A helical minibinder against ribosome-binding factor A

The binder covers a surface where a helix of the target runs into a loop rich in arginine and lysine, with a neighbouring patch of leucines at the helix's other end. The target is ribosome-binding factor A from Polyangiaceae, and the binder is an 86-residue miniprotein that meets it with its second and third helices.

Target sequence: MGKDRSRSRAGARSGVDADSLFGGTAARKAQRKERQLCRQVQEAVSDALAALRDDVLQDVWVMDVEPAPDASRLAVIVRGGPSSPPDEVVARLERVAGYVRSEVAAAITRKRAPTLTFQVLPPEVAP

Starting binder sequence: PSLEEKLERFERSMETAGREELRRIIEEAPPDADERLLALLQKYRKLYGELNAEFFENGEDELIERLDAFHNRAEESIIDEYDRNQ

This is the structural model for those sequences.
Amino acid sequence: MGKDRSRSRAGARSGVDADSLFGGTAARKAQRKERQLCRQVQEAVSDALAALRDDVLQDVWVMDVEPAPDASRLAVIVRGGPSSPPDEVVARLERVAGYVRSEVAAAITRKRAPTLTFQVLPPEVAP
Amino acid sequence: PSLEEKLERFERSMETAGREELRRIIEEAPPDADERLLALLQKYRKLYGELNAEFFENGEDELIERLDAFHNRAEESIIDEYDRNQ
């Protein structure tokens, strides 16, 4: 790929800068795009759930979105409100999964939407 | 109209007007074909989302299931047909 063209300059230095500048450019760009996508999906999922008139889902927080294992399949990590059992949160999310995926697809303006999976964390314990 | 009538209108619109627009994009092969396809997909994603939210809020689980199955199948078919004709 052009990854080796910069190594001759790196040999004139400590060697660290050349690899970070040239050898990983395509991989670094892909990683940045993937993180940007995950942030966009996190916002889109949060907005989609907030738009629904459902007491359980309105209290859901999207904690993170991670590749699982890549940008075509994303894990959406959420936490429900203090009164919402995780099993109930799962059931509600399953009812709206298609809607959420479609809202994500519309928000990120891609021809093909990533597949979403939900991981529901236990509620935060109050002190 | 009833919620079932709204679903039937959505299904009919996507399979008639939506398919007609897809055909025009493919036949005309304009320089902005990708942008026009995306606009077509986003139009129906917006309508789908509005209808899904209404069904969910009204407890219409059977209509949600029908809507989701239809939209997933129809959208995939549109994208696949477009990709075959690039």

Nothing here is measured: the structures are models, and every effect on binding is judged from how a structure predictor rates the interface. Each design changes the binder and is compared with the parent sequence, the best one so far.

What does Leu38Gly+Glu57Phe+Asp83Ser do? Binder Leu38 rests on target Thr109, Glu57 hydrogen-bonds to the backbone of target Arg53, and Asp83 forms salt bridges with target Lys111 and Arg112. The combination is predicted to diminish binding sharply, and the model finds no reliable placement. Lost charge pairing and a helix-loosening glycine are plausible causes, though the changes cannot be separated.

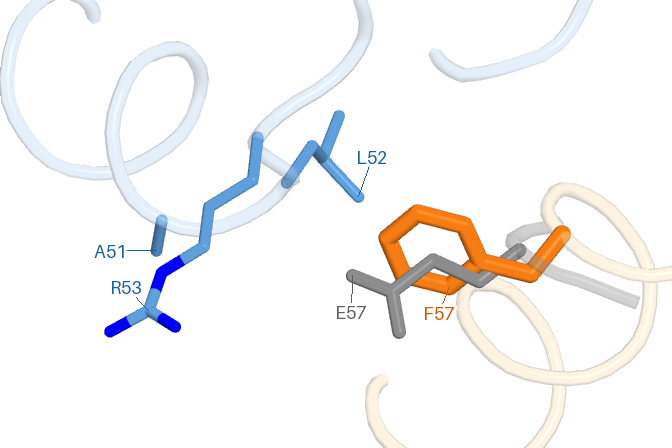
Glu57Phe beside target Ala51, Leu52 and Arg53, with the old side chain gray, the new one orange and target residues blue. Each close-up shows one of several predicted models, with close polar atoms joined by dashes; a bond that most other predictions lack is treated as absent in the text.

How does Glu57Leu+Glu65Arg fare? Binder Glu57 lies against target Arg53, bonding to its backbone, while Glu65 has no lasting contact. This design is superior by the score and becomes the parent sequence. Binder Leu57 just grazes target Leu52, and Arg65 stays clear of the target. A nonpolar side chain may suit the edge of the leucine patch, although Arg65 could contribute indirectly.

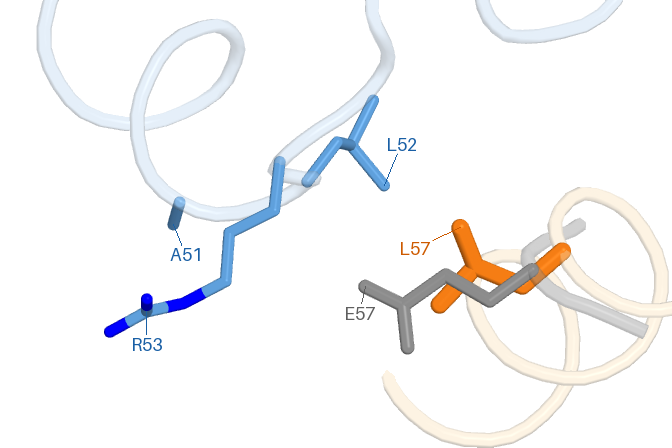
Glu57Leu near target Ala51, Leu52 and Arg53.

What follows from Lys46His+Gly49Val+Tyr82Glu? All three original residues touch the target lightly: Lys46 at Ser102, Gly49 at Tyr99 and Ser102, and Tyr82 at Lys111. The result is expected to be a much weaker binder, with no dependable pose. Gly49 faces the target helix, so a branched valine may keep the two helices apart.

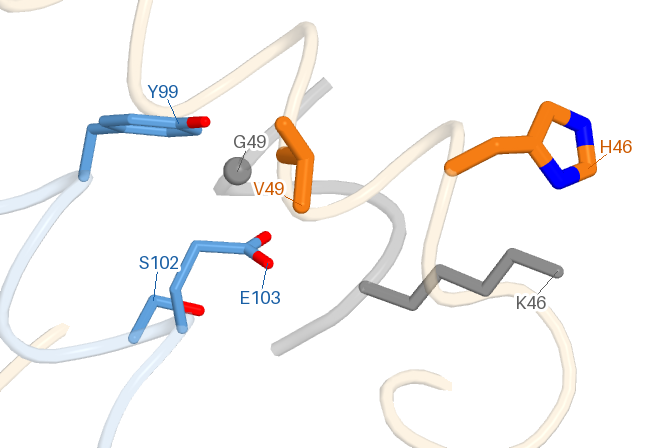
Gly49Val and Lys46His overlaid on the parent pose, near target Tyr99, Ser102 and Glu103.

What about Gly49Leu+Ile64Glu? Binder Gly49 skims target Tyr99 and Ser102, and Ile64 brushes target Arg95. The pair is expected to hurt badly, and the complex cannot be modelled with confidence. Crowding at position 49 is again a candidate, but replacing isoleucine with a charged residue might also disturb the binder's own packing.

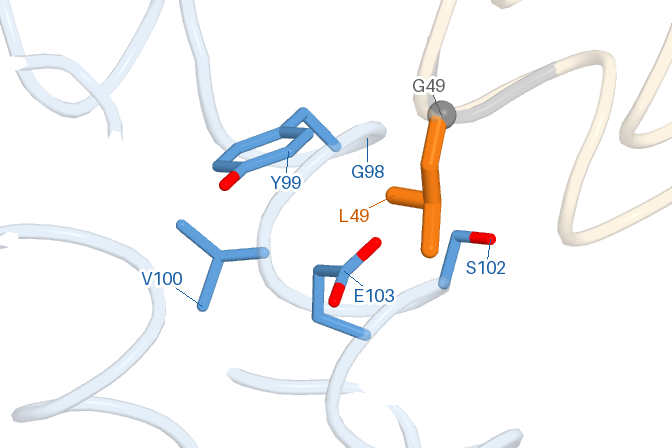
Gly49Leu overlaid on the parent pose, beside the target helix from Gly98 to Glu103.

Where does Leu38Met+Gln42Asn lead? Binder Leu38 leans on target Thr109, and Gln42 hydrogen-bonds to the backbone of target Ala106. Predicted binding is essentially unchanged, so the parent sequence stays. Met38 spreads across target Thr109, Arg110 and Lys111, while the shorter Asn42 only brushes Ala106. Extra packing may offset the lost bond, or neither may matter much.

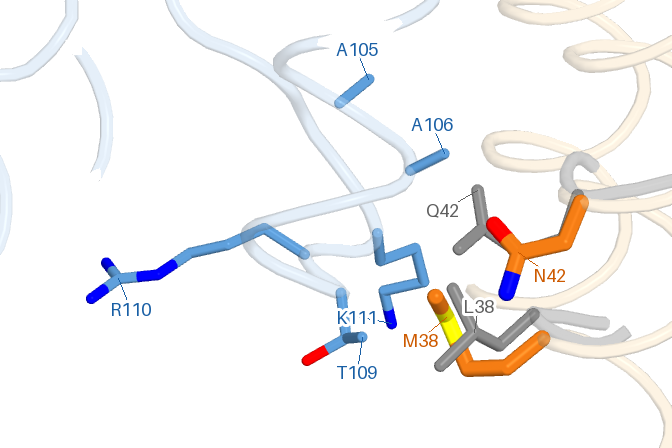
Leu38Met and Gln42Asn beside target Ala106, Thr109, Arg110 and Lys111.

What is the effect of Leu41Phe+Tyr82Asp+Asp83Gly? All three binder positions meet target Lys111: Leu41 by packing, Tyr82 glancingly, and Asp83 through a salt bridge, with another to Arg112. By the score this design is far inferior, and no trustworthy pose emerges. A new acid at 82 apparently cannot rescue a design lacking Asp83, although the phenylalanine may share the blame.

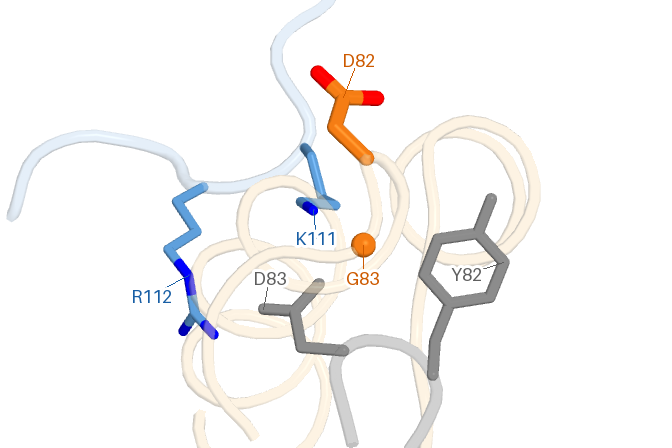
Asp83Gly and Tyr82Asp overlaid on the parent pose, near target Lys111 and Arg112.

How does Leu41Trp+Gln42Leu compare? Binder Leu41 lies along target Lys111, and Gln42 makes its hydrogen bond to the backbone of target Ala106. These changes are predicted to boost binding, and both enter the parent sequence. Trp41 packs against target Arg112, while Leu42 lightly meets Ala105. Farther along, binder Asn52 gains a hydrogen bond to the backbone of target Arg95 and packs against Val96 and Gly98, although binder Leu37, Arg45 and Tyr48 lose some packing. The benefit may come from this reseating of the helix.

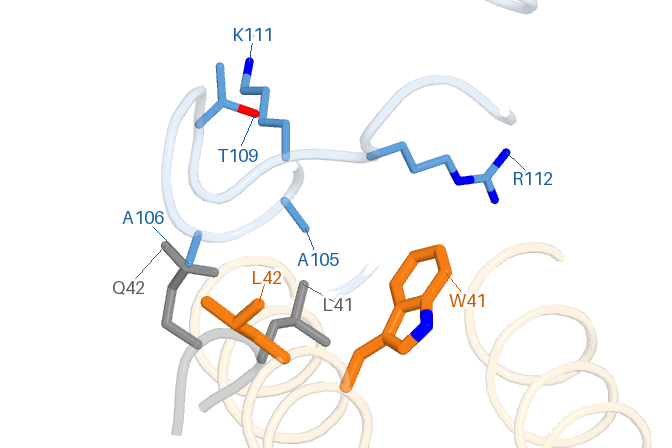
Gln42Leu and Leu41Trp among target Ala105, Ala106, Thr109, Lys111 and Arg112.

What happens with Arg9Ala+Trp41Leu+Asp68Asn? Binder Trp41 sits against target Arg112, whereas Arg9 and Asp68 make no persistent contact. This is expected to be a stronger binder, and it takes over as the parent sequence. The restored Leu41 returns to target Lys111, as does binder Leu37. Binder Phe56 gains a backbone hydrogen bond to target Arg95, and Asp61 now packs against that arginine, while binder Leu57 eases away from target Leu52. Ala9 and Asn68 remain off the interface. Tryptophan thus seems dispensable, but the gain cannot be assigned to any single change.

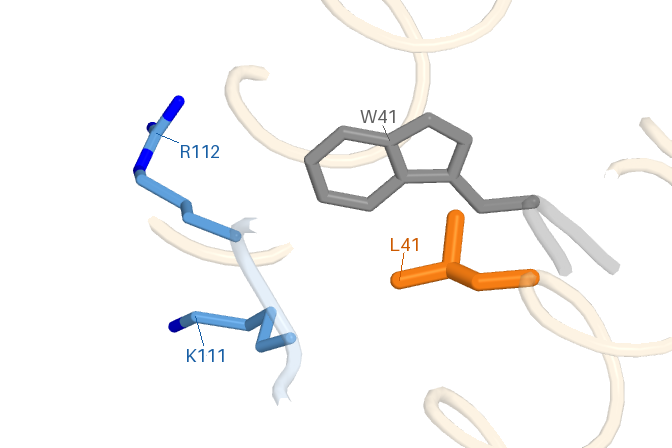
Trp41Leu beside target Lys111 and Arg112.

What comes of Leu41Ala+Tyr48His+Gly49Ala? Binder Leu41 packs against target Lys111, Tyr48 covers target Gly98, and Gly49 skims Gly98, Tyr99 and Ser102. Predicted binding falls steeply. Ala41 no longer holds a contact, His48 meets target Gly98 and Ser102, and Ala49 presses on Tyr99 and Glu103. Binder Asn52 loses its hold on target Val96 and Gly98. Even a methyl group at 49 may wedge the helices apart, though every substitution tried there comes with other changes.

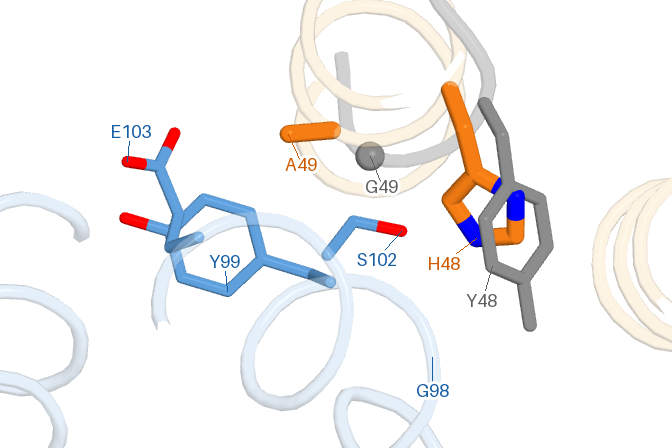
Gly49Ala and Tyr48His facing target Gly98, Tyr99, Ser102 and Glu103.

What does Leu57Glu+Asn68Ser bring? Binder Leu57 grazes target Leu52, and Asn68 has no steady partner. The design is expected to be a far weaker binder. Glu57 only brushes target Arg53, without its original hydrogen bond, and Ser68 lightly meets target Gly98 and Tyr99. Binder Phe56 loses its backbone bond to target Arg95, and packing by Asp61 and Leu38 is reduced. This fits a preference for leucine over glutamate at 57, although the serine could also be responsible.

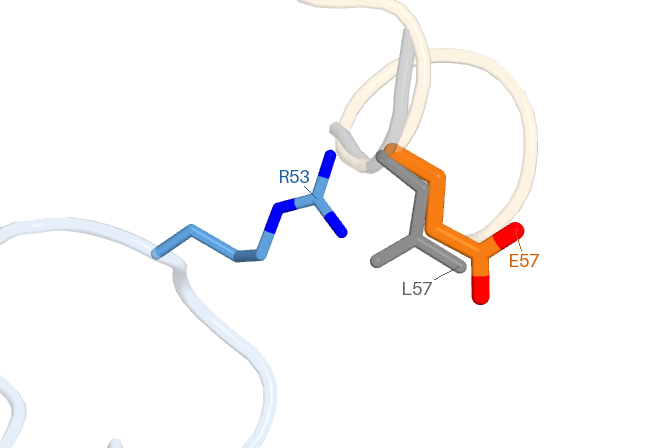
Leu57Glu near target Arg53, with the parent binder overlaid on the new pose.

How does the interface take Leu37Tyr+Leu42Lys? Binder Leu37 rests on target Lys111, and Leu42 lightly touches target Ala105, Ala106 and Thr109. The changes are expected to hurt considerably. Tyr37 makes no stable contact, and Lys42 only skims target Ala105, Ile108 and Thr109. Binder Leu38 shifts from target Thr109 and Arg110 to Lys111, which Leu41 releases. The leucine cluster appears to lose its fit, and a new positive charge may be unwelcome near this basic loop.

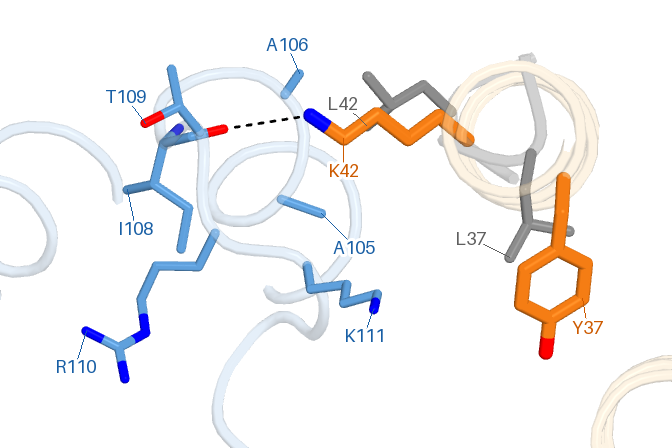
Leu42Lys and Leu37Tyr near target Ala105, Ile108, Thr109 and Lys111.

What do the chemically similar swaps Ile64Val+Ile79Leu do? Binder Ile64 brushes target Arg95, and Ile79 packs against target Lys111 and Arg112. The outcome is far inferior by the score. Both new residues keep the same partners. Binder Leu38 loses target Arg110, but Arg45 gains packing on target Ala105 and Glu76 gains a salt bridge to target Arg112. These contacts do not explain so large a drop.

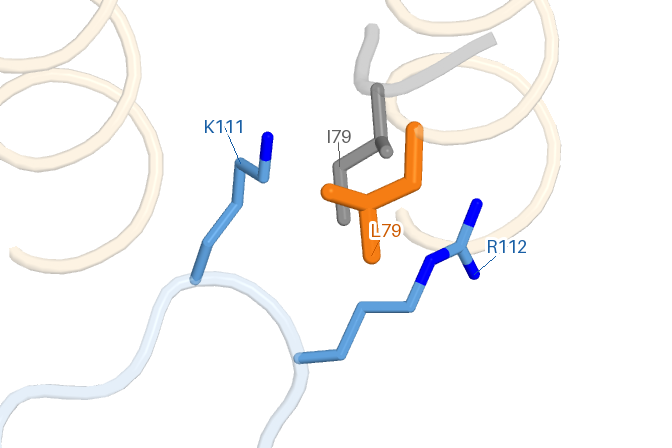
Ile79Leu against target Lys111 and Arg112.

What results from Leu37Phe+Leu42Phe+Phe56Glu? Binder Leu37 lies on target Lys111, and Leu42 skims target Ala105, Ala106 and Thr109. Phe56 nestles among target Leu52, Asp54, Leu57, Arg92, Arg95 and Val96, with a backbone hydrogen bond to Arg95. The set is predicted to diminish binding greatly, leaving no convincing pose. Putting a carboxylate among the nonpolar side chains of that pocket is probably costly, and the two added rings may fit poorly too.

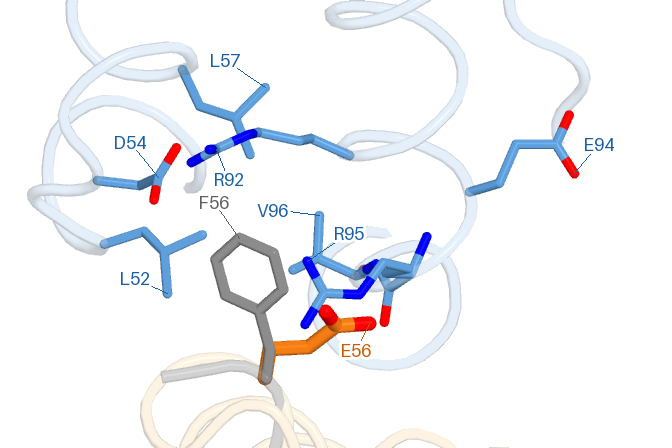
Phe56Glu overlaid on the parent pose, among target Leu52, Asp54, Leu57, Arg92, Arg95 and Val96.

Where does Leu41Ala+Arg45Gln+Phe56Ile leave the binder? Leu41 packs against target Lys111, Arg45 hydrogen-bonds to the backbone of target Arg110 and Lys111, and Phe56 fills the pocket by target Leu52 and Val96. A much weaker binder is expected, and its position on the target is uncertain. Glutamine lacks arginine's reach and isoleucine lacks the broad ring, so both ends of the interface may loosen together.

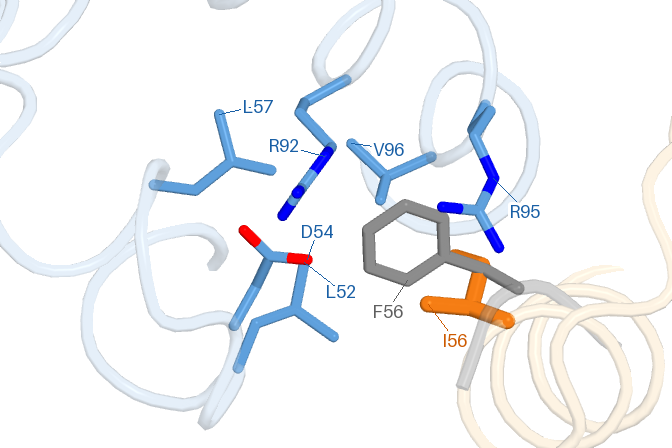
Phe56Ile among target Leu52, Asp54, Leu57, Arg92, Arg95 and Val96.

How does Tyr48Ala+Ile79Val perform? Binder Tyr48 lies over target Gly98, and Ile79 rests against target Lys111 and Arg112. The pair is expected to hurt. Ala48 only grazes target Ser102, while Val79 keeps both partners. Binder Leu42 and Arg45 gain contacts with target Ala106 and Ala105 respectively, but Asn52 loses packing on target Val96 and its bonds to the backbone of Arg95 and Gly98. The tyrosine ring may help seat the helix by covering the flat spot a glycine leaves.

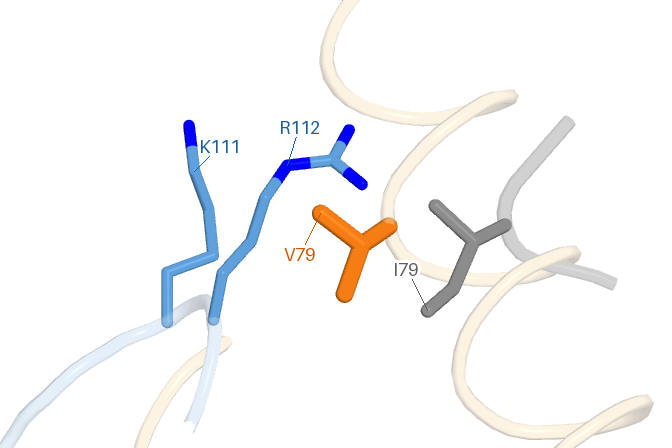
Ile79Val against target Lys111 and Arg112.

What is the verdict on Leu41Tyr+Leu42Ile+Ile79Tyr? Binder Leu41 and Ile79 both pack against target Lys111, with Ile79 also on Arg112, and Leu42 skims target Ala105, Ala106 and Thr109. The design is inferior by the score. Tyr41 keeps Lys111, Tyr79 retains only Arg112, and Ile42 loses touch. Binder Leu38 leaves target Thr109 and Arg110, and Arg45 loses its bond to the Arg110 backbone while gaining packing on Ser102. Two bulky rings may push the loop out of its seat.

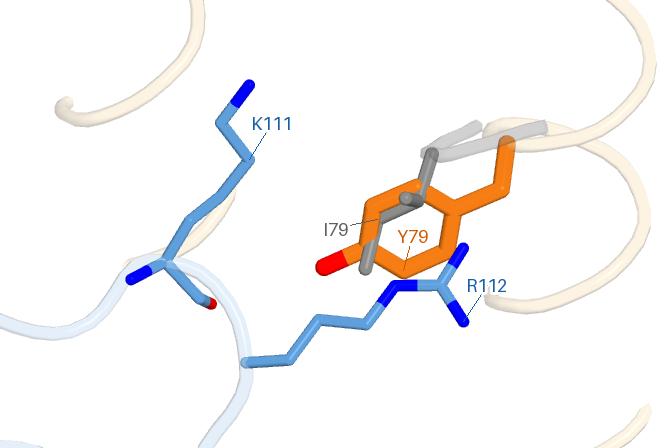
Ile79Tyr beside target Lys111 and Arg112.

What happens with Phe56Met+Leu57Ile+Asp61Gln? Binder Phe56 occupies its pocket beside target Arg95, Leu57 grazes target Leu52, and Asp61 both packs and pairs its charge with Arg95. These changes are predicted to diminish binding severely. Met56 keeps only target Leu52 and Val96, Ile57 has no lasting contact, and Gln61 touches Arg95 without a salt bridge. Binder Asn52 also lets go of target Val96 and Gly98. A less fully occupied pocket and the missing charge probably both count.

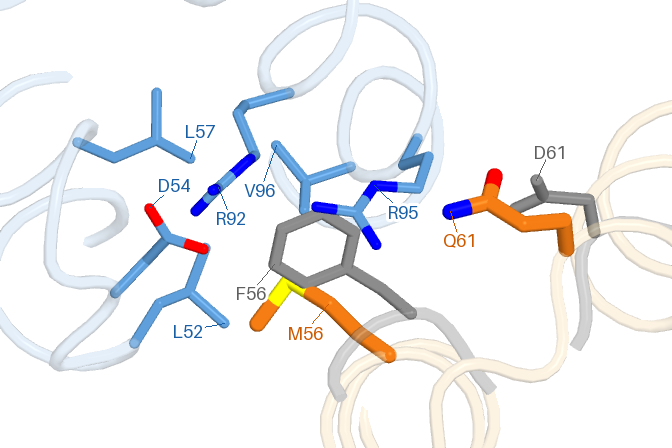
Phe56Met and Asp61Gln near target Leu52, Leu57, Arg95 and Val96.

The best design overall is the one produced by Arg9Ala+Trp41Leu+Asp68Asn. It differs from the start by Arg9Ala+Gln42Leu+Glu57Leu+Glu65Arg+Asp68Asn, is predicted to bind far more strongly, and has a confidently modelled interface.

Its sequence: PSLEEKLEAFERSMETAGREELRRIIEEAPPDADERLLALLLKYRKLYGELNAEFFLNGEDELIRRLNAFHNRAEESIIDEYDRNQ

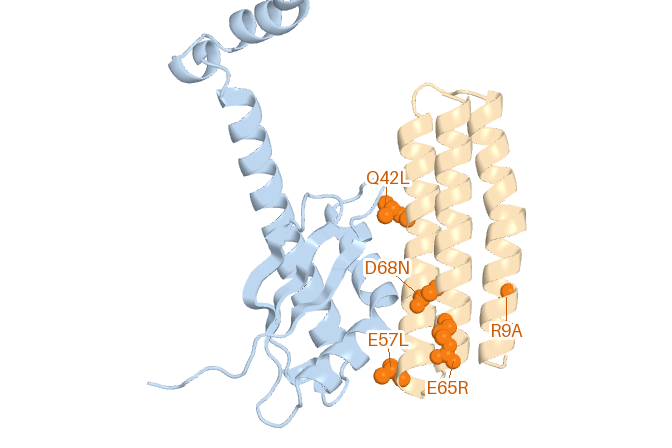
The whole final complex, with the target pale blue, the binder pale orange and side chains that differ from the start as orange spheres.

Because the changes come in groups, the preferences at single positions are inferences. At one end of the site, the predictions favor an aromatic Phe56 on the binder, filling the pocket lined by target Leu52, Leu57 and Val96, with Leu57 of the binder at the rim and an acidic Asp61 paired with target Arg95. In the middle, they favor a tiny Gly49, a flat Tyr48 over target Gly98, and a polar Asn52 bonding to the target backbone.

At the basic loop, the predictions favor binder leucines at 37, 38 and 41 and an isoleucine at 79 against target Thr109 through Arg112, with another leucine nearby at 42. Binder Arg45 bonds to the loop's backbone, while Asp80 and Asp83 supply complementary charge. The predictions argue against adding a side chain at 49, replacing the ring at 56, removing the acids at 61 or 83, placing lysine at 42, or crowding the loop with several aromatic rings.